# Nanobody variants against the lactococcin A immunity protein

Target, the lactococcin A immunity protein: MKLLTDIQNALADAPTTEEKPFLLEAEQSLKDKKYLPKILSDLQFFLTPLAIKSALSPKVKVIYLNLISDKYQTSTTGSGIGMIFGGFSGFGGR

Starting nanobody, numbered sequentially along the chain: QVQLVETGGGLVQPGGSLRLSCTASGFTVSDHSMNWVRQAPGKGLEWLSIISAYGGRTYYADSVKGRFTISRDNAKNTLYLQMNSLQPDDTAVYFCAKDLFVLDQEILGYSSSIWGQGTQVTVSS

Predicted structure:
């Protein structure tokens, strides 16, 4: 998986004002050859509130899915979304 | 092996406070994103809070923002949830969990995600 390319493509596709700073920071950190696990953890963390609100743009949502399924890591550990635990409370009894 | 154990639940009056603890064995809490989740009687899971690996950044669900605080003590390998201004609607089993994700209002995880056994919090006068 090519995280830097995916970020650059998302930046070119007019990301939201909430997404853009996090994409730019991740892009710069990748260009600076910073520690990849931290870059992945930080980007995932910053995008999480937007994921919770269903506010990720389409290309950024793909990046987020790849982050949580370990597609950007250099080794395979049997990763991927293994479980869906359910939605937020308040929906379970409808 | 890998384990999370929650403690600190109990009965509290409305307006009261509790601090929950979650002690980890078999891994280092600060290396992972750690979460608090609760399940009220007869309801689905509700994600509450996350503290990130590296840097310890935090986020909260709107339902608890301003009242609950997630933190960790690396020396004790322990995650905390400080709960203030508790109300009856906060009554639930509270779980800590390693490496959960939320997307489009669903709580997701890996097969390797770890949940604690839960601790009961009851808010009643």
């Amino acid at each position: 998986m090519k995280l830097l390319t995916d970020i650059q493509n998302a930046l070119a596709d007019a990301p939201t004002t909430e997404e853009k700073p996090f994409l730019l920071e991740a892009e710069q950190s990748l260009k600076d050859k910073k520690y990849l696990p931290k870059i992945l953890s930080d980007l995932q963390f910053f995008l999480t509130p937007l994921a919770i609100k269903s506010a990720l743009s389409p290309k950024v949502k793909v990046i987020y899915l790849n982050l949580i399924s370990d597609k950007y890591q250099t080794s395979t550990t049997g990763s991927g979304i293994g479980m869906i635990f359910g939605g937020f409370s308040g929906f379970g009894g409808r | 092996q890998v384990q999370l154990v929650e403690t600190g639940g109990g009965l509290v009056q409305p307006g009261g406070s509790l601090r929950l603890s979650c002690t980890a064995s078999g891994f280092t809490v600060s290396d992972h994103s750690m979460n608090w989740v609760r399940q009220a009687p007869g309801k689905g899971l509700e994600w509450l809070s996350i503290i990130s690996a590296y840097g310890g950044r935090t986020y909260y669900a709107d339902s608890v923002k301003g009242r609950f605080t997630i933190s960790r003590d690396n020396a004790k390998n322990t995650l905390y949830l400080q709960m203030n201004s508790l109300q009856p609607d906060d009554t639930a089993v509270y779980f800590c969990a390693k490496d959960l994700f939320v997307l489009d209002q669903e709580i997701l995880g890996y097969s390797s995600s770890i949940w604690g056994q839960g601790t009961q919090v009851t808010v009643s006068s």

All structures and effects on binding described here are computed predictions, not laboratory measurements.

## Variant 1: F101E+V102D

F101E+V102D, in CDR3, is predicted to impair binding relative to the starting design, which serves as the first reference. There, F101 rests against target Q44 and I68, and V102 against target I52. The variant cannot be placed reliably on the target. A likely reason is that two carboxylates are costly to remove from water and bury against a largely nonpolar surface.

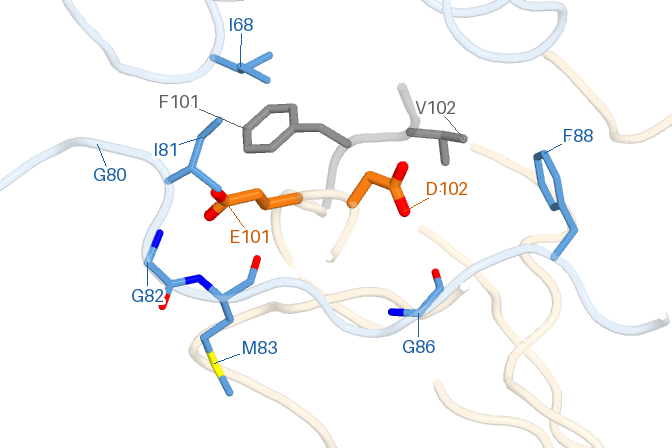
F101E+V102D overlaid on the reference pose near target I68, M83 and F88, with old side chains in gray, new ones in orange and the target in blue. Throughout, dashed lines are the polar contacts of just the one model drawn; the description keeps to bonds found in a majority of the models.

## Variant 2: R57K+T58S

The CDR2 pair R57K+T58S is inferior by the score. In the reference, R57 lies against target F45 and F46, while T58 only grazes F45. Although both substitutions are conservative, no dependable pose emerges. The flat guanidinium group of arginine may suit these aromatic rings better than the amine of lysine does.

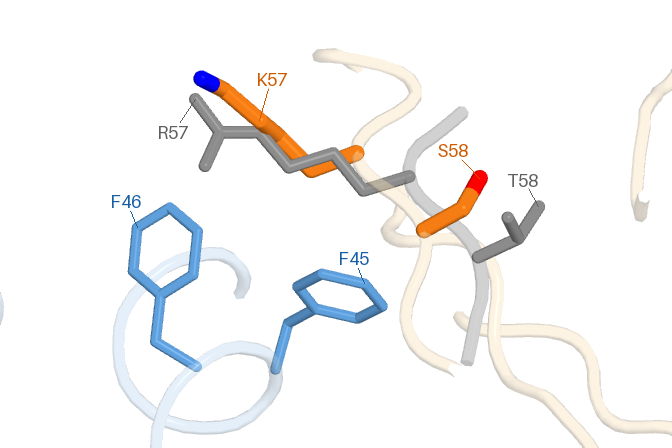
R57K+T58S beside target F45 and F46.

## Variant 3: V102G+Q105A

With V102G+Q105A in CDR3, the prediction is impaired binding. V102 normally contacts target I52, and Q105 brushes target I52, S54, G87 and F88. The variant's placement is uncertain, but glycine removes a hydrophobic side chain and adds backbone freedom, either of which could loosen the loop's hold.

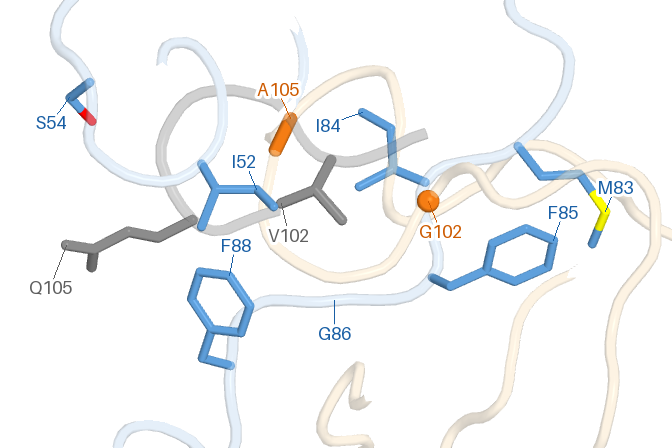
V102G+Q105A overlaid on the reference pose near target I52, S54 and F88.

## Variant 4: G55E+R57Y

G55E+R57Y, in CDR2, is predicted to improve binding. G55 has no stable contact, whereas E55 reaches target K38 and forms a salt bridge. Y57 takes over the contacts of arginine with target F45 and F46, now with an aromatic ring. Both charge pairing and ring packing plausibly contribute. This variant becomes the reference.

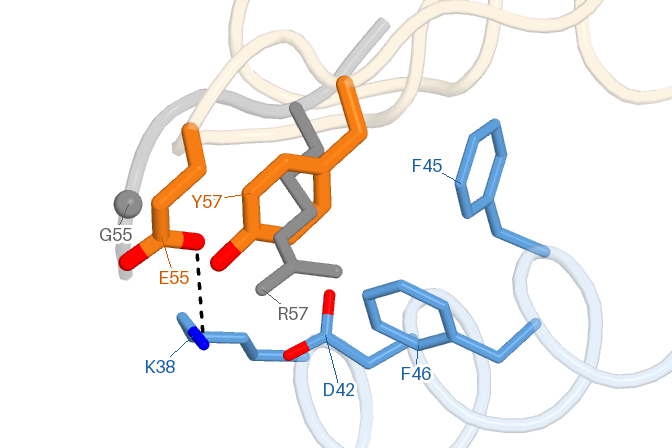
G55E+R57Y with target K38, D42, F45 and F46.

## Variant 5: Y110K+S111P

By the score, the CDR3 pair Y110K+S111P is superior. In the reference, Y110 hydrogen-bonds to target Q73. In the variant's shifted pose, K110 lies along target I68 and forms a salt bridge with target D70. P111 lightly touches D70, where serine had no steady contact. The new charge pair may help, as may the stiffer proline backbone. Both substitutions are carried forward.

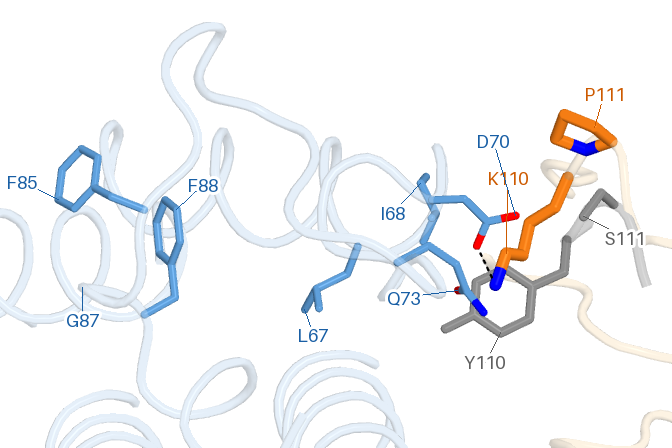
Y110K+S111P near target I68, D70 and Q73.

## Variant 6: L100F+F101R

L100F+F101R, in CDR3, is predicted to impair binding greatly. F100 loses the faint contact of leucine with target Q44, and R101 keeps target I68 but also gives up Q44. As the binder shifts, its Y59 leaves target I52 and its L103 leaves target A51. Added bulk and charge at this end of the loop appear to disturb distant contacts.

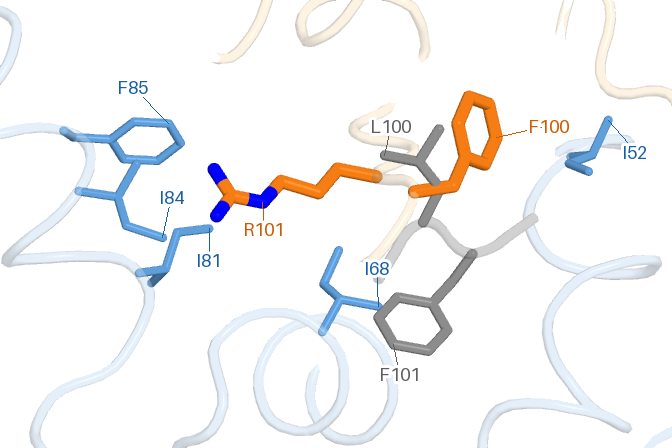
L100F+F101R near target I52, I68 and F85, with the reference overlaid on the new pose.

## Variant 7: Y54K+L103I

Combining CDR2 and CDR3 substitutions, Y54K+L103I is far inferior by the score. Y54 covers target Y35, P37, K38 and S41, while L103 nestles among target A51, K61, Y64 and L65. The variant has no reliable pose. Lysine may be repelled by K38, and isoleucine, which branches nearer the backbone than leucine, may fit the pocket poorly.

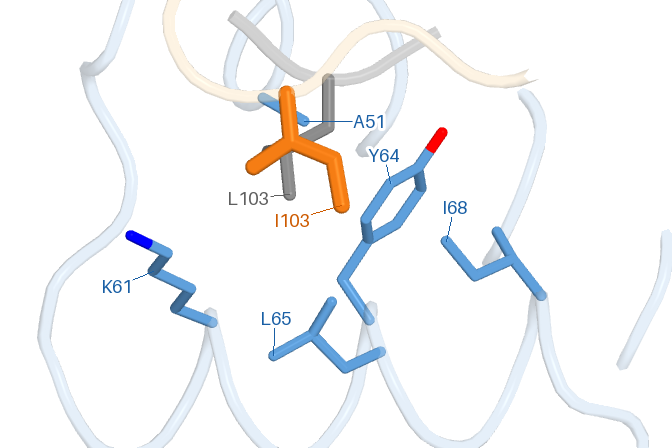
L103I among target A51, K61, Y64 and L65.

## Variant 8: Y57N+D104R

Severely impaired binding is predicted for Y57N+D104R. In CDR2, Y57 contacts target F45 and F46. In CDR3, D104 makes a backbone hydrogen bond with target A51 and another hydrogen bond to target S54. The variant's contacts cannot be assigned with confidence, but asparagine offers much less packing surface, and arginine probably brings an unfavorable positive charge near target K61.

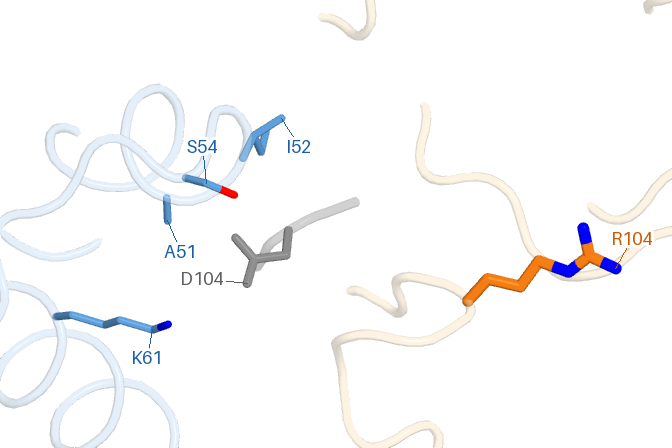
D104R overlaid on the reference pose beside target A51, I52, S54 and K61.

## Variant 9: I50G+E55G

I50G+E55G, in CDR2, is much inferior by the score. Neither glycine holds a contact, so the packing of I50 on target F45 and the salt bridge from E55 to target K38 both disappear. The pose moves, and binder Y59 gains target T48, but binder S52, Y54 and Y57 lose target F45, Y35 and F46, respectively. The deleted side chains may help seat the whole of CDR2.

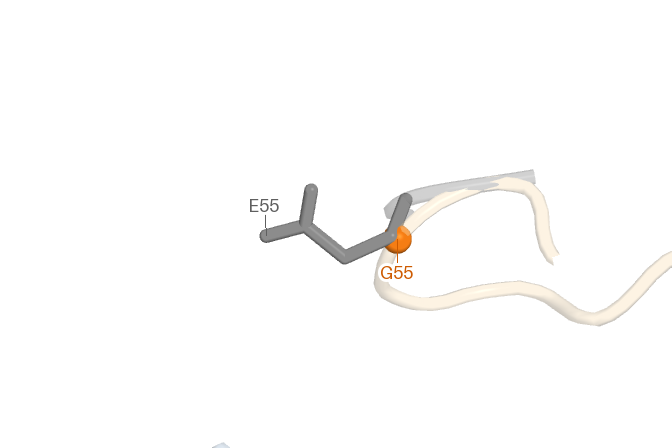
E55G with the reference overlaid on the new pose and no target residue close enough to draw.

## Variant 10: L100G+F101Y

L100G+F101Y is predicted to impair binding sharply. The G100 backbone gains a hydrogen bond to target Q44, but where F101 packed against target Q44 and I68, Y101 only skims T48, Y64 and I68. In the shifted pose, CDR2 loses contacts with target K38, S41 and F46. Binder E55 and D99 also approach target D42 and D70, respectively, so repulsion probably adds to the cost of poorer packing.

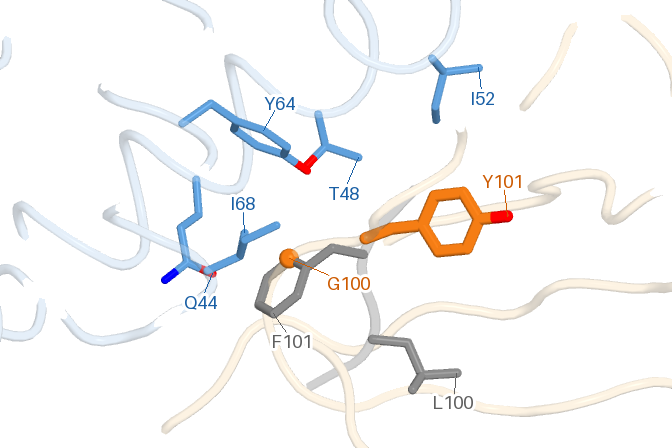
L100G+F101Y with target Q44, T48, Y64 and I68.

## Variant 11: E55G+L103Y

The score ranks E55G+L103Y as inferior. Glycine removes the salt bridge to target K38. Y103 retains target A51 and K61 and hydrogen-bonds to the latter, but lacks the contacts of leucine with target Y64 and L65. Binder Q105 gains a backbone hydrogen bond with target I52. The new bonds apparently do not repay the losses.

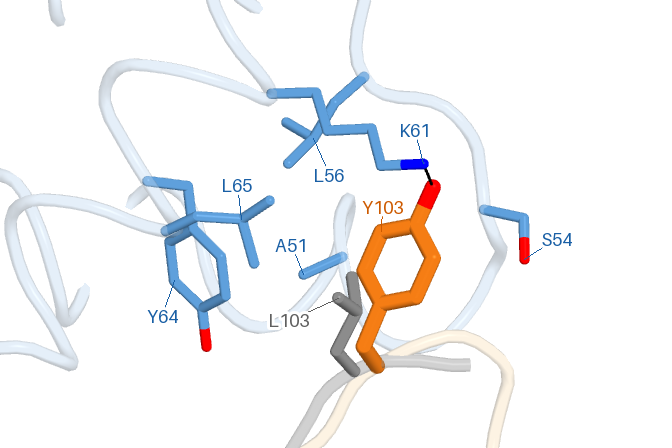
L103Y among target A51, K61, Y64 and L65.

## Variant 12: I50G+V102L

For I50G+V102L, the prediction is greatly impaired binding. L102 still meets target I52, as valine does, but G50 loses target F45 and the binder adopts a different pose. I50G also appears in variant 9, which casts suspicion on the loss of isoleucine, although neither variant tests it alone.

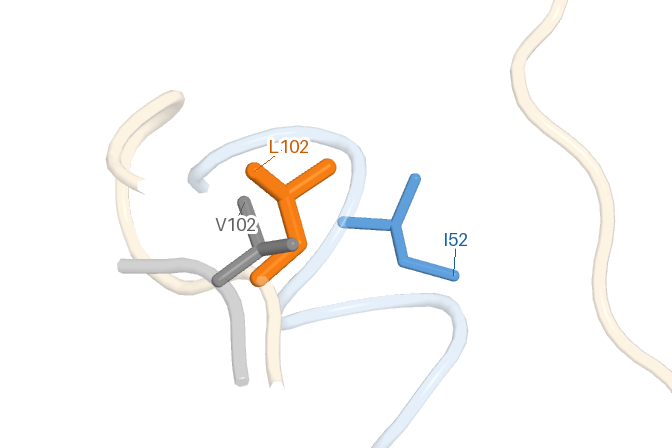
V102L beside target I52, with the reference overlaid on the new pose.

## Variant 13: Y54G+L103Y

Y54G+L103Y proves far inferior by the score. Glycine deletes the ring that spans target Y35, P37, K38 and S41, and tyrosine replaces the leucine held by target A51, K61, Y64 and L65. No trustworthy pose results, perhaps because CDR2 and CDR3 are weakened together.

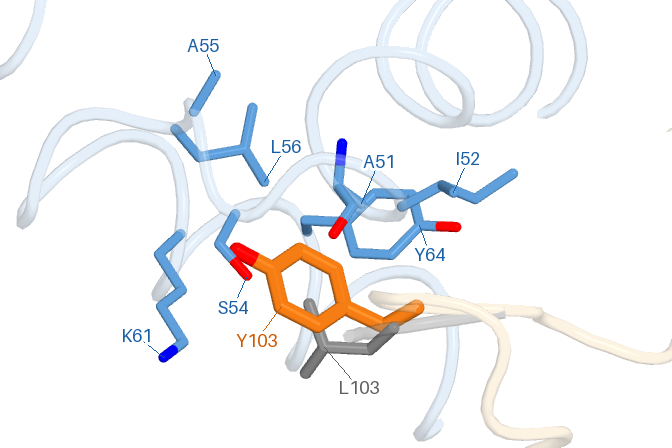
L103Y overlaid on the reference pose near target A51, K61 and Y64.

## Variant 14: V102L+Q105G

V102L+Q105G, in CDR3, is predicted to improve binding. L102 preserves the contact with target I52 and the backbone hydrogen bond to target Y64, and in a shifted pose also reaches target T48. Where Q105 merely brushed I52, G105 forms a backbone hydrogen bond with it. Longer reach and a more pliable backbone may work together, and the result suggests that V102L is not the main problem in variant 12. This variant is the new reference.

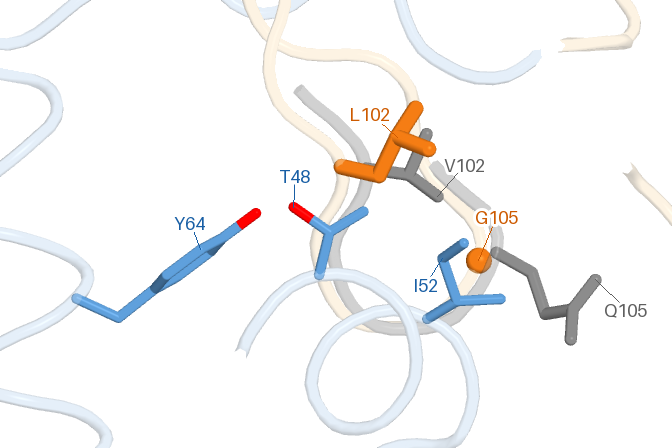
V102L+Q105G near target T48, I52 and Y64, with the previous reference overlaid on the new pose.

## Variant 15: E55Y+L108I

By the score, E55Y+L108I is much inferior. Uncharged Y55 cannot form the salt bridge and hardly reaches target K38. In CDR3, I108 contacts target I68, whereas leucine contacted target I84. The binder shifts, its A53 backbone gaining a hydrogen bond to target S41 while its Y59 loses target I52. As in variants 9 and 11, the result is consistent with a useful negative charge at position 55.

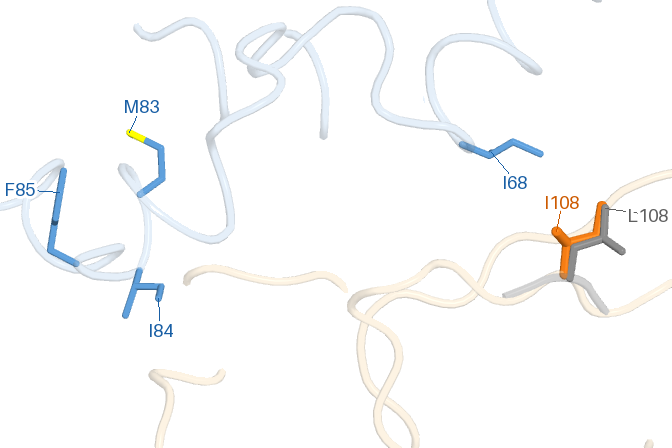
L108I with target I68, M83, I84 and F85.

## Variant 16: D99N+L102V

The CDR3 pair D99N+L102V is predicted to impair binding severely. Valine keeps target I52 but loses target T48 and the backbone hydrogen bond to target Y64, which supports a role for the longer leucine. Neither D99 nor N99 touches the target steadily, so the contacts cannot explain any effect of that substitution.

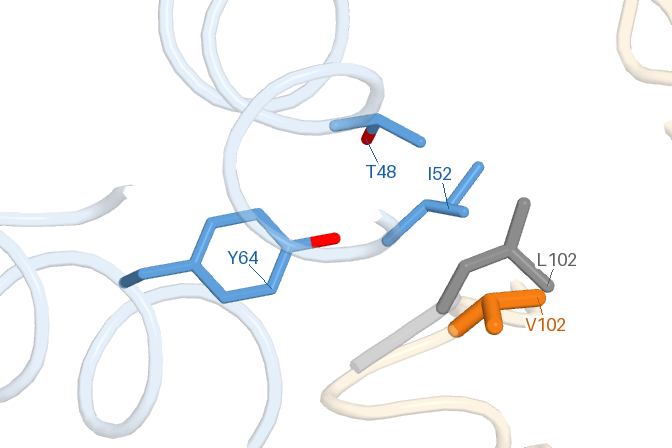
L102V beside target T48, I52 and Y64.

## Variant 17: L102Y+K110I

L102Y+K110I is far inferior to the reference by the score. Y102 holds target I52 but loses target T48 and the bond to target Y64. K110, which in this reference packs against target I68 without its earlier salt bridge, gives way to an isoleucine that scarcely touches it. The shifted pose brings binder L103 onto target L65 and framework W115 onto target F91, evidently without compensating. Tyrosine may be too bulky at position 102.

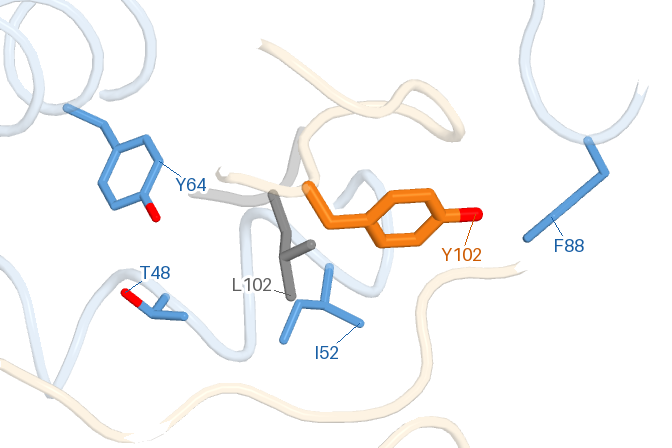
L102Y near target T48, I52, Y64 and F88.

## Variant 18: L103E+G109M

Greatly impaired binding is predicted for L103E+G109M. E103 forms a salt bridge with target K61 but gives up the packing of leucine against target A51, K61 and Y64. The pose shifts, and M109 contacts target F85 in place of the backbone hydrogen bond from glycine to target M83. An added charge pair seems a poor exchange for the lost packing and backbone pairing.

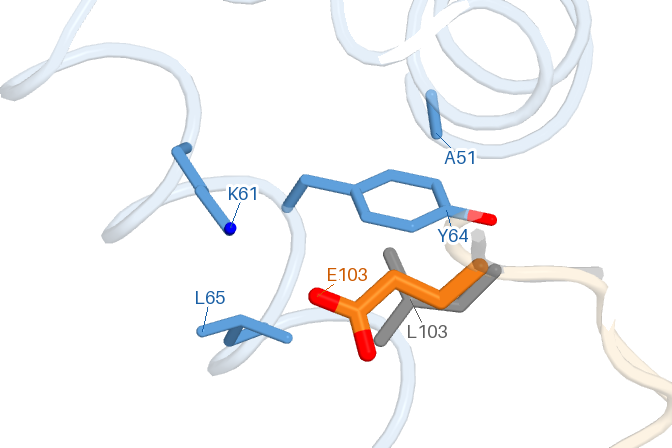
L103E among target A51, K61, Y64 and L65.

## The final design and what the target favors

The best design is variant 14, which carries G55E+R57Y+V102L+Q105G+Y110K+S111P. It is far superior to the starting design by the score, and its interface is predicted with moderate confidence.

Final sequence: QVQLVETGGGLVQPGGSLRLSCTASGFTVSDHSMNWVRQAPGKGLEWLSIISAYEGYTYYADSVKGRFTISRDNAKNTLYLQMNSLQPDDTAVYFCAKDLFLLDGEILGKPSSIWGQGTQVTVSS

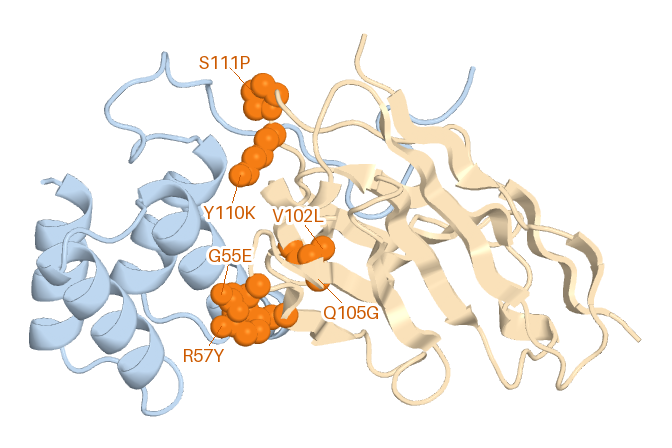
The final complex, with the target in pale blue, the binder in pale orange and side chains that differ from the start as orange spheres.

Because the substitutions come in pairs, preferences at single positions are inferences. In CDR2, the predictions favor aromatic and hydrophobic side chains around target F45 and F46, supplied by I50, Y57 and Y59. Beside target K38, they favor the ring of Y54 and the negative charge of E55.

In CDR3, they favor F101 against target I68, L102 against target T48 and I52, and L103 among target A51, K61 and Y64, with acidic D104 near target S54 and K61. Glycines at 105 and 109 pair with the target backbone, and K110 is favored together with P111. Framework L45, W47 and W115 add packing on target F85 and I52 but remain untested.

The predictions argue against charged residues at binder positions 101 to 103, against enlarging those residues to tyrosine, and against reducing I50, Y54 or E55 to glycine. Overall, they favor closely fitted hydrophobic side chains, with complementary charges alongside that packing.